A histidine set in a loop is the most distinctive residue of this site on the EIIA component of the bacterial ascorbate-specific PTS system. Around it lie loop tyrosine and leucine side chains and a helical face rich in methionine and leucine. The binder is a helical miniprotein of 90 residues.

Target sequence: MLLQDILDNHLTSYHTSFSTWQEAIQGCGETLIQEGFIDERYVEAIIQCVTEYGPYIVLVKDVAMPHSTLGAEGVYKTGIGFMKVETPVVFDEHDREKDARLFFTLAAVNSDQHLENMMQLSELLMNEEIVRDLLEVQNDDDLRKVIEKYN

Starting binder: MTIEEIIEIAREAFEEARERIKEEGDSEQDRFRFRILLRVLYSLALHELYMAYREEREERGVDEEAEREFRRALERLEEMFEEALEEAEQ

The two are predicted to dock like this:
């Protein structure tokens, strides 16, 4: 189960707020860097992509999946990180449907594994009840309760 | 994959999604799921287009015609996505 793998790999983080979306993207990369999945180049590439192409990473209101379209530079292991932010991160002041509180950061060493990440994440997010429950998570204990509820 | 191949695969995927939207009703839960599906399809195709263009650029250098082809592909992908999204919203 994706959420269990994220928890077992120590790829969760929780924050009250960020001043900018760039800082939020830096934040969502922190555990992935600490655990050796990526380095700072990958985080910078995501910020570059969002700056150039807009917030394509936002799937629906409240949910973003940070990833780079510039390839796998700075990626050493494939995985997905999870970050929860209590105050919505604003990507576009003129389009608040692009606000996000749940961040699933996708790291993949190649295109096939990127597709696998996307498929796993999409399967999770298609259950609207899980998304609603994840919006209430504030720590790993809360996340474990969500995992138990949907196992 | 080439840019042309990526666009053809995306076209087929969006057409299949649109057929399922027509067949499976339009409850709020169904519309939420279809919005997720459509955005995932768009994101995957966008990623593949950029990878294909970057690879071509690394092999052959900067080329105005290749850049125009890439930008046209981005426009076509966005059109396919927007058409499917409109249909999901009814």
């Amino acid at each position: 189960m994706l959420l269990q793998d994220i928890l077992d790999n120590h790829l969760t983080s929780y924050h009250t707020s960020f001043s900018t979306w760039q800082e939020a993207i830096q934040g969502c990369g922190e555990t992935l860097i600490q655990e050796g999945f990526i380095d700072e180049r990958y985080v910078e590439a995501i910020i570059q992509c969002v700056t150039e192409y807009g917030p394509y990473i936002v799937l629906v209101k409240d949910v973003a999946m940070p990833h780079s379209t510039l390839g796998a530079e700075g990626v050493y292991k494939t995985g997905i990180g999870f970050m929860k932010v209590e105050t919505p991160v604003v990507f576009d002041e003129h389009d608040r449907e692009k606000d996000a509180r749940l961040f699933f950061t996708l790291a993949a060493v190649n295109s096939d594994q990127h597709l696998e990440n996307m498929m796993q994440l999409s399967e999770l997010l298609m259950n609207e009840e899980i998304v609603r429950d994840l919006l209430e998570v504030q720590n790993d204990d809360d996340l474990r309760k969500v995992i138990e509820k949907y196992n | 994959m080439t840019i042309e191949e990526i666009i053809e695969i995306a076209r087929e995927a969006f057409e299949e999604a649109r057929e399922r939207i027509k067949e499976e009703g339009d409850s709020e839960q169904d519309r939420f799921r279809f919005r997720i599906l459509l955005r995932v399809l768009y994101s995957l195709a966008l990623h593949e287009l950029y990878m294909a263009y970057r690879e071509e650029r690394e092999e052959r250098g900067v080329d105005e015609e290749a850049e125009r082809e890439f930008r046209r592909a981005l426009e076509r992908l966005e059109e396919m996505f927007e058409e499917a999204l409109e249909e999901a919203e009814q």

The binder presents its second helix to the site. Its Ile36, Leu44 and Tyr50 rest against the target's Val60, Met118 and Tyr53, respectively, while its His47 meets the target's His114, near the loop histidine, His67. All structures and binding outcomes here are computational estimates, and none has been measured. Each change is made in the binder, and each mutant is built on the running best and compared with it.

## Along the second helix

The mutant with R33H, L37E, V40T and Y50F ties with the starting design, which remains the running best. Binder His33 gains a hydrogen bond to the backbone of target Met126, and Thr40 gains one to target Ser122. Binder Glu37 stays peripheral, while Phe50 keeps the target's Tyr53 and Thr69 but loses Leu70. New hydrogen bonds need not bring a net gain, perhaps because they replace bonds to water.

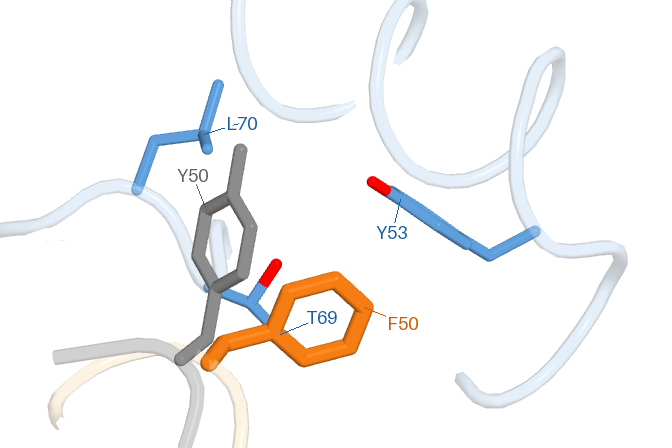
Y50F beside target Tyr53, Thr69 and Leu70, with the old side chain gray, the new one orange and target residues blue. The close-ups each come from a single predicted structure, whose polar contacts are dashed; the description keeps to bonds found in a majority of the models.

## Tryptophan at position 33

R33W underperforms in silico. Binder Arg33 lies against target Met126, but the mutant cannot be placed reliably. The rigid indole may be too bulky for a spot that accommodates a flexible chain or a smaller ring.

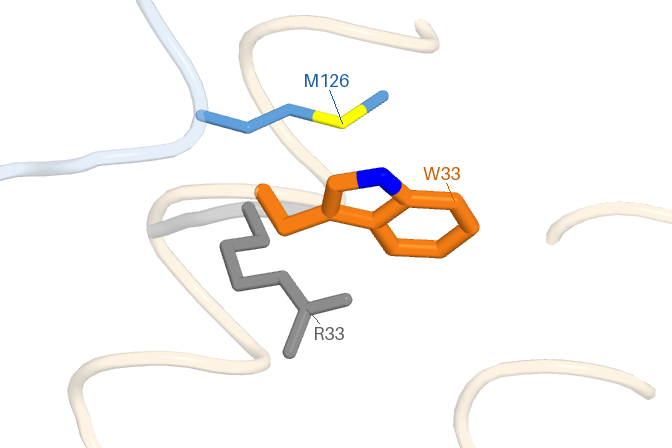
R33W beside target Met126.

## Leucine at position 48

With E48L, the binder is inferior by the score. Its Glu48 only grazes target Ser111, and the leucine version has no dependable pose. So faint a contact does not explain the loss.

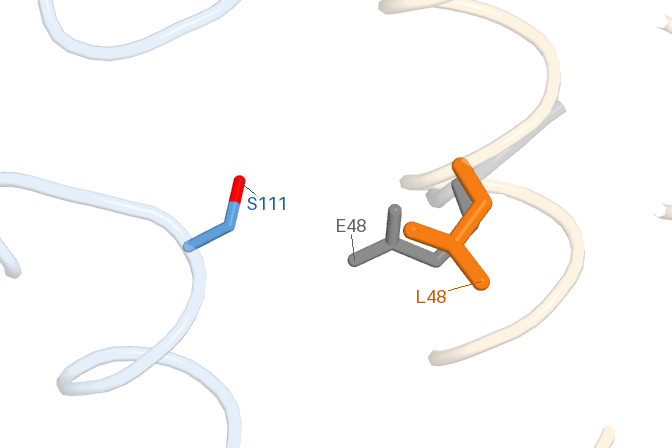
E48L near target Ser111.

## Two arginines

Together, R33K and R39N outperform the starting design in silico and are carried forward. Binder Lys33 keeps the packing on target Met126. Binder Arg39 sits on target Leu59, close to the like charge of target Lys98; Asn39 keeps the packing, removes that charge and hydrogen-bonds to the Leu59 backbone. Trading repulsion for a short polar link is a plausible reason for the gain, although neither change is tested alone.

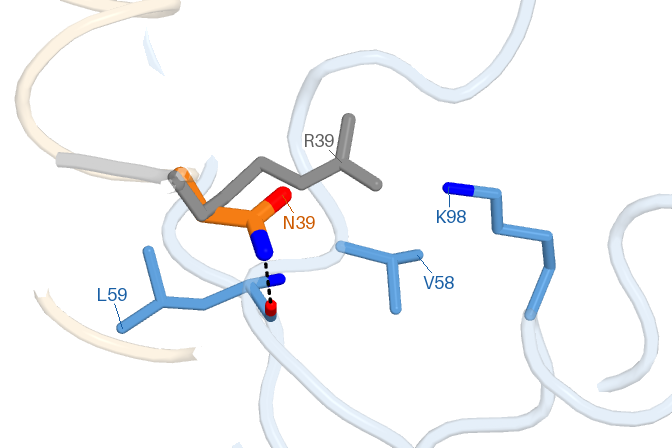
R39N among target Val58, Leu59 and Lys98.

## Positions 40 and 47

The pair V40M and H47I proves inferior by the score. Binder Val40 touches target Met118, whereas Met40 also reaches the target's Met65, Leu121 and Ser122. Binder Ile47 keeps target His114 and adds His67 and Thr69. The wider packing does not account for the result, though covering polar groups without offering them a partner could carry a cost.

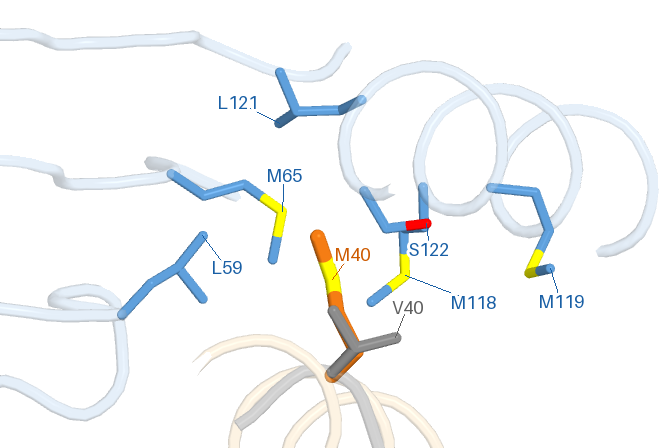
V40M with target Met65, Met118, Leu121 and Ser122.

## The ends of the interface

Combining F32M and R54Y gives a mutant that underperforms badly in silico. In the running best, binder Phe32 packs against target Glu128, and Arg54 brushes target Leu70 and Gly71. No trustworthy pose emerges, so the loss cannot be assigned to either the removed ring or the added one.

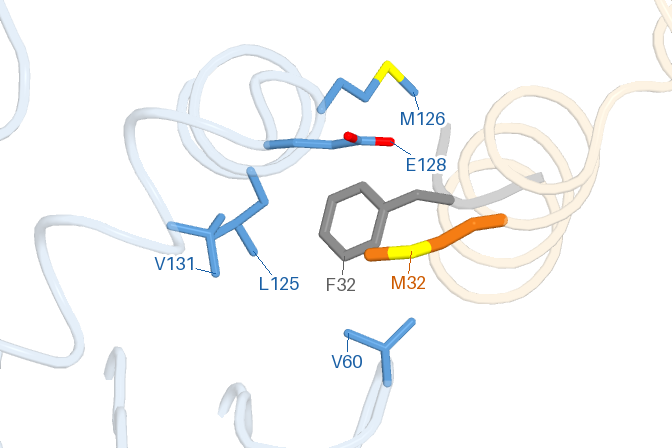
F32M near target Val60, Glu128 and Val131.

## Positions 28, 37, 39 and 50

E28S, L37I, N39D and Y50M make the binder far inferior by the score, with no reliable placement. Removing binder Glu28 should ease repulsion from target Glu128, and Leu37 is marginal to begin with. However, aspartate lacks the amide donor that binder Asn39 can offer the target's Leu59 backbone, and Met50 gives up a ring that packs on target Tyr53 and Thr69. Either could contribute.

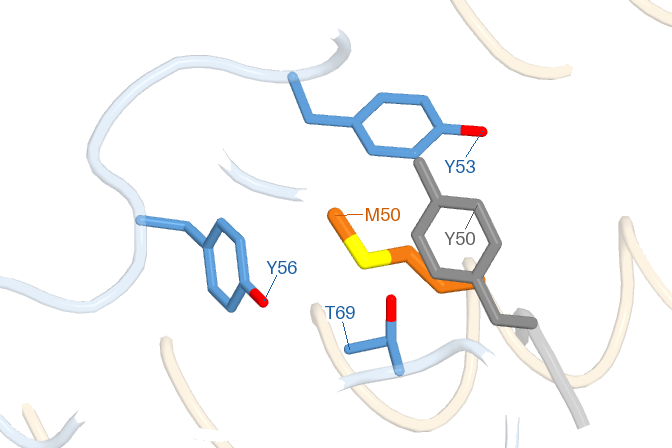
Y50M near target Tyr53, Tyr56 and Thr69.

## The middle of the helix

The mutant carrying V40M, S43P, L44I and H47I underperforms by a wide margin in silico, and its pose is uncertain. Binder Ser43 lies just within reach of the target's Met65, His67 and Met118, while Leu44 packs on target Leu115 and Met118. Proline lacks a backbone NH and tends to disrupt helices, making it the likeliest liability, though the change in branching at 44 may also matter.

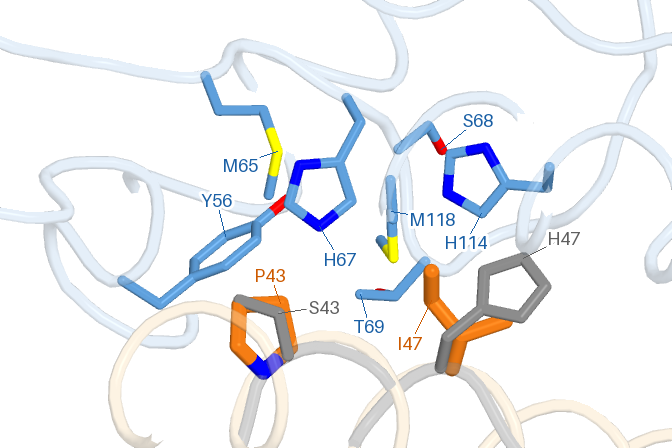
H47I and S43P near target Tyr56, Met65, His67, His114 and Met118.

## Positions 3, 40, 43 and 47

With I3L, V40M, S43N and H47I, the mutant is superior by the score and becomes the running best. Binder Met40 and Ile47 make the same contacts as when tried as a pair. Binder Asn43 now packs on target Met65 and His67, and hydrogen-bonds to both His67 and the backbone of target Tyr56. Binder Leu74, on the third helix, also meets target Tyr53.

Only I3L and S43N separate this mutant from the inferior pair. Since binder Leu3, on the first helix, makes no steady target contact, Asn43 is the probable source of the reversal. Its amide can both donate and accept hydrogen bonds, which may satisfy polar groups that the neighboring hydrophobic side chains cover.

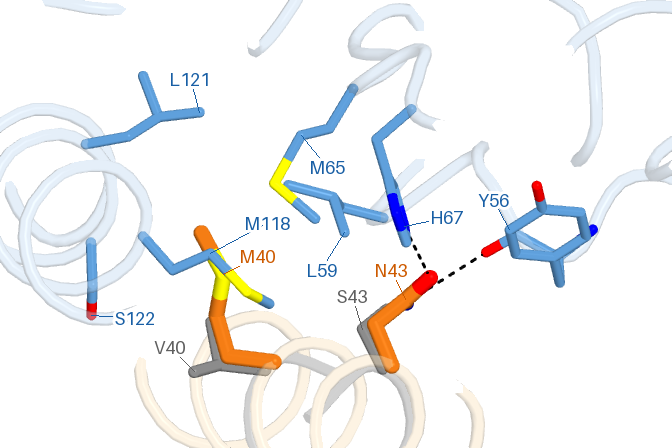
V40M and S43N with target Tyr56, Met65, His67, Met118 and Leu121.

## Methionine at position 42

Y42M leaves the score essentially unchanged and is not kept. Binder Tyr42 packs on target Tyr53 and hydrogen-bonds to it, whereas Met42 leans on target Tyr56. The binder's Glu78 and Phe81 also reach that tyrosine, and its Arg71 forms a salt bridge with target Glu52, but its Met40 loses target Met118. These gains and losses appear to balance.

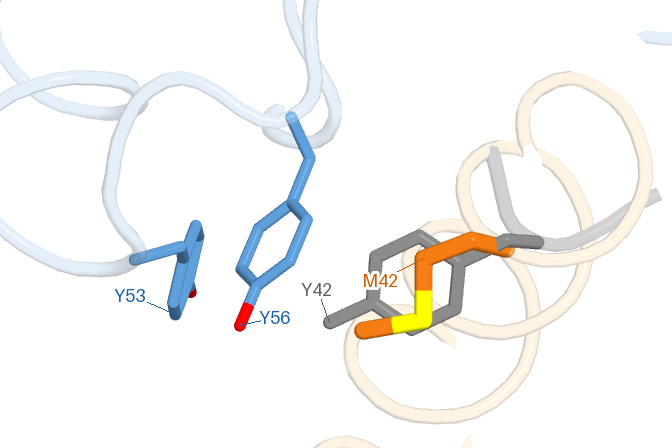
Y42M beside target Tyr53 and Tyr56.

## Positions 28, 32, 43 and 50

E28Y, F32N, N43T and Y50E together are greatly inferior by the score. Binder Tyr28 finds no steady partner, and Asn32 keeps target Val60 but loses Glu128 and Val131. Binder Thr43 still packs near target His67, yet lacks both of asparagine's hydrogen bonds. Binder Glu50 gains a hydrogen bond to target Tyr53, and Arg71 pairs with target Glu52, but these evidently fail to compensate. The changes at 32 and 43 are both reasonable suspects.

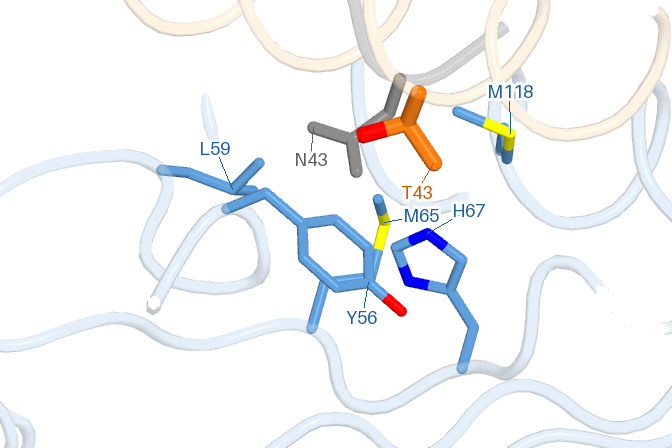
N43T with target Tyr56, Met65, His67 and Met118.

## Arginine at position 42

Y42R outperforms the running best in silico and takes its place. Binder Arg42 only skims target Tyr53 and Tyr56, giving up the packing and hydrogen bond of Tyr42. Binder Glu78 now hydrogen-bonds to target Tyr53 instead. The gain belongs to this single change, but its mechanism may be indirect: methionine also removes the ring without helping, so arginine's charge or reach perhaps organizes neighboring side chains.

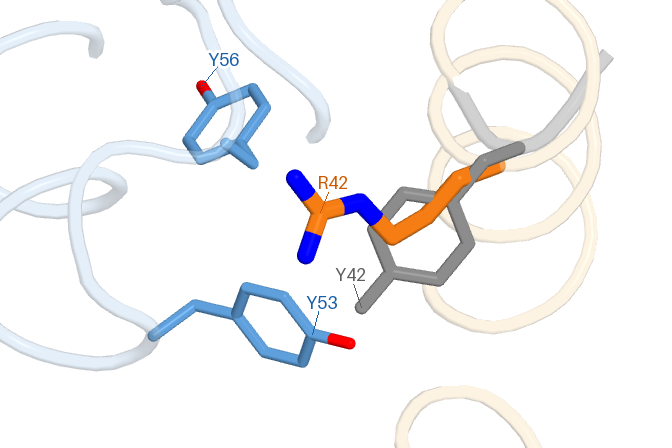
Y42R beside target Tyr53 and Tyr56.

## Histidine at position 50

Y50H performs about equally in silico, so tyrosine stays. Binder His50 trades target Leu70 for Tyr53 and adds a hydrogen bond to target Thr69, while binder Ile47 picks up target His114. The binder's Leu46 and Glu78 both lose target Tyr53. The position seems tolerant of different rings, and the Glu78 bond appears replaceable.

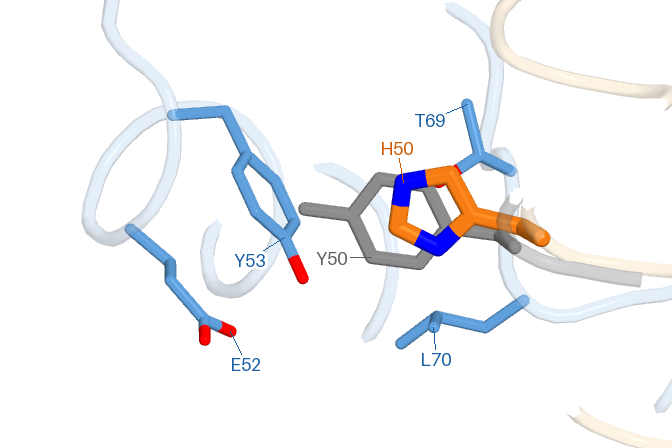
Y50H among target Glu52, Tyr53, Thr69 and Leu70.

## Positions 40 and 77

A mutant with M40F and L77H falls far below the running best by the score. Binder Phe40 keeps methionine's partners and adds target Leu59 and Leu125, while His77 loses a faint contact with target Tyr53. The binder's Leu46 and Glu78 also let go of that tyrosine, and its Arg42 approaches the like charge of target Lys98. A rigid ring may shift the helix where methionine can adapt, although His77 could instead unsettle the binder's own packing.

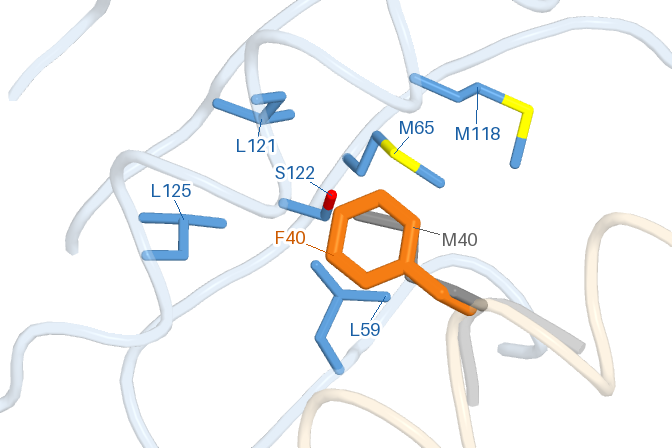
M40F with target Leu59, Met65, Met118, Leu121, Ser122 and Leu125.

## Positions 28, 36, 50 and 74

The set E28A, I36N, Y50L and L74F underperforms heavily in silico and yields no convincing pose. Binder Ile36 normally nestles among the target's Val60, Leu125 and Met126, a nonpolar setting poorly suited to asparagine. The mutant also alters binder residues that pack on target Thr69, Leu70 and Tyr53, and removes the charge near target Glu128, so the cause remains unresolved.

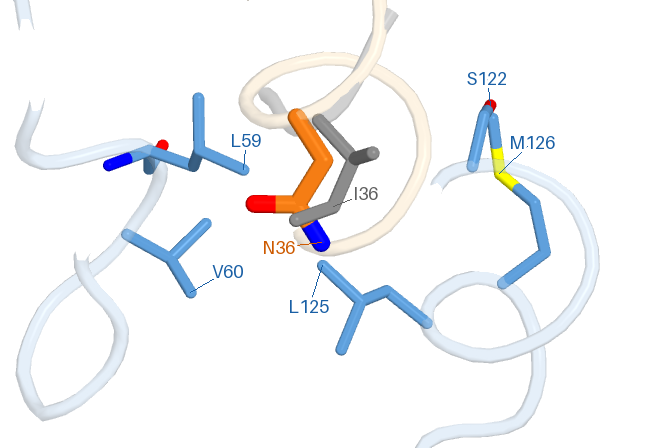
I36N, overlaid on the pose of the running best, with target Val60, Leu125 and Met126.

## Positions 29 and 46

Q29V with L46M is inferior by the score. Binder Val29, like glutamine, scarcely reaches target Glu128, and Met46 keeps leucine's partners, target Tyr53 and Tyr56. Elsewhere, binder Tyr50 loses target Thr69, and Glu78 loses its bond to target Tyr53. The direct contacts reveal little; a subtle shift in fit is possible.

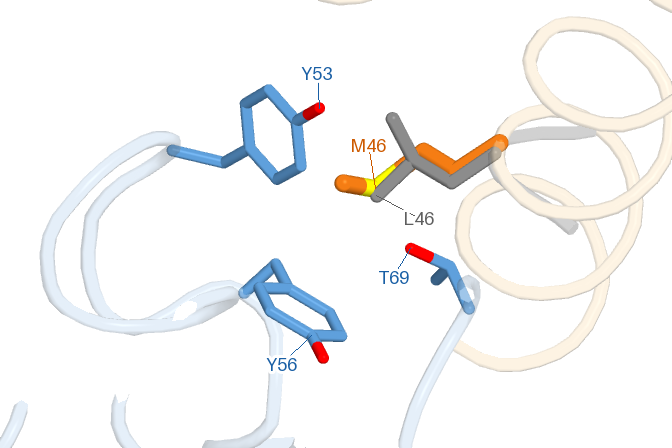
L46M beside target Tyr53, Tyr56 and Thr69.

## Positions 35, 43, 44 and 46

R35M, N43Y, L44F and L46M produce a markedly inferior mutant by the score. Binder Tyr43 packs more widely and still bonds to the target's Tyr56 backbone, but loses the hydrogen bond to target His67. Binder Met35 slips from target Val60, Phe44 loses target Met118, and Met46 exchanges target Tyr53 for Thr69. Contacts shift at both ends of the helix too, suggesting that the two new rings crowd the center and displace it.

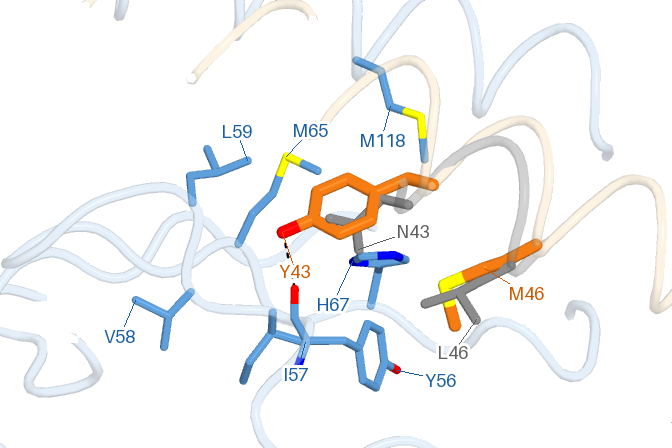
N43Y and L46M with target Tyr56, Ile57, Leu59, Met65, His67 and Met118.

## What the target asks of a binder

The best design overall carries I3L, R33K, R39N, V40M, Y42R, S43N and H47I. It is far superior to the start by the score, and its interface is predicted with confidence.

Final binder: MTLEEIIEIAREAFEEARERIKEEGDSEQDRFKFRILLNMLRNLALIELYMAYREEREERGVDEEAEREFRRALERLEEMFEEALEEAEQ

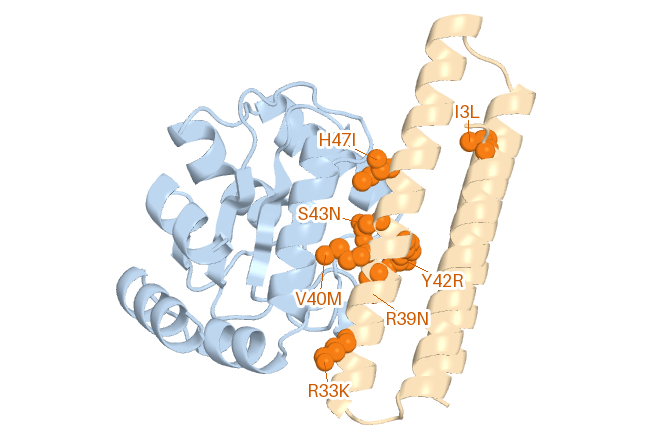
The final complex, with the target pale blue, the binder pale orange and side chains that differ from the start as orange spheres.

The predictions favor a helix that combines compact polar side chains with well-fitted hydrophobic ones. Binder Asn43 links target His67 to the Tyr56 backbone, and Asn39 bonds to the target's Leu59 backbone without placing a positive charge near Lys98. Binder Met40 and Leu44 cover the patch around target Met118, although Met40 and Ile47 appear in a superior mutant only alongside Asn43.

At one end, the modelled interface rests on binder Phe32 and Ile36 against target Val60 and its neighbors, with Lys33 on target Met126. At the other, it uses binder Leu46 against the target's two tyrosines and a ring at 50 beside target Thr69. Arginine is preferred at binder position 42 despite little direct contact.

The predictions disfavor tryptophan at binder position 33 and leucine at 48. With less certainty, since these changes come in groups, they also warn against proline within the helix, aspartate at 39, polar side chains at 32 and 36, and aromatic bulk at 40, 43 and 44. Broader packing alone does not ensure better predicted binding here; the favored design also gives the target's polar groups suitable partners.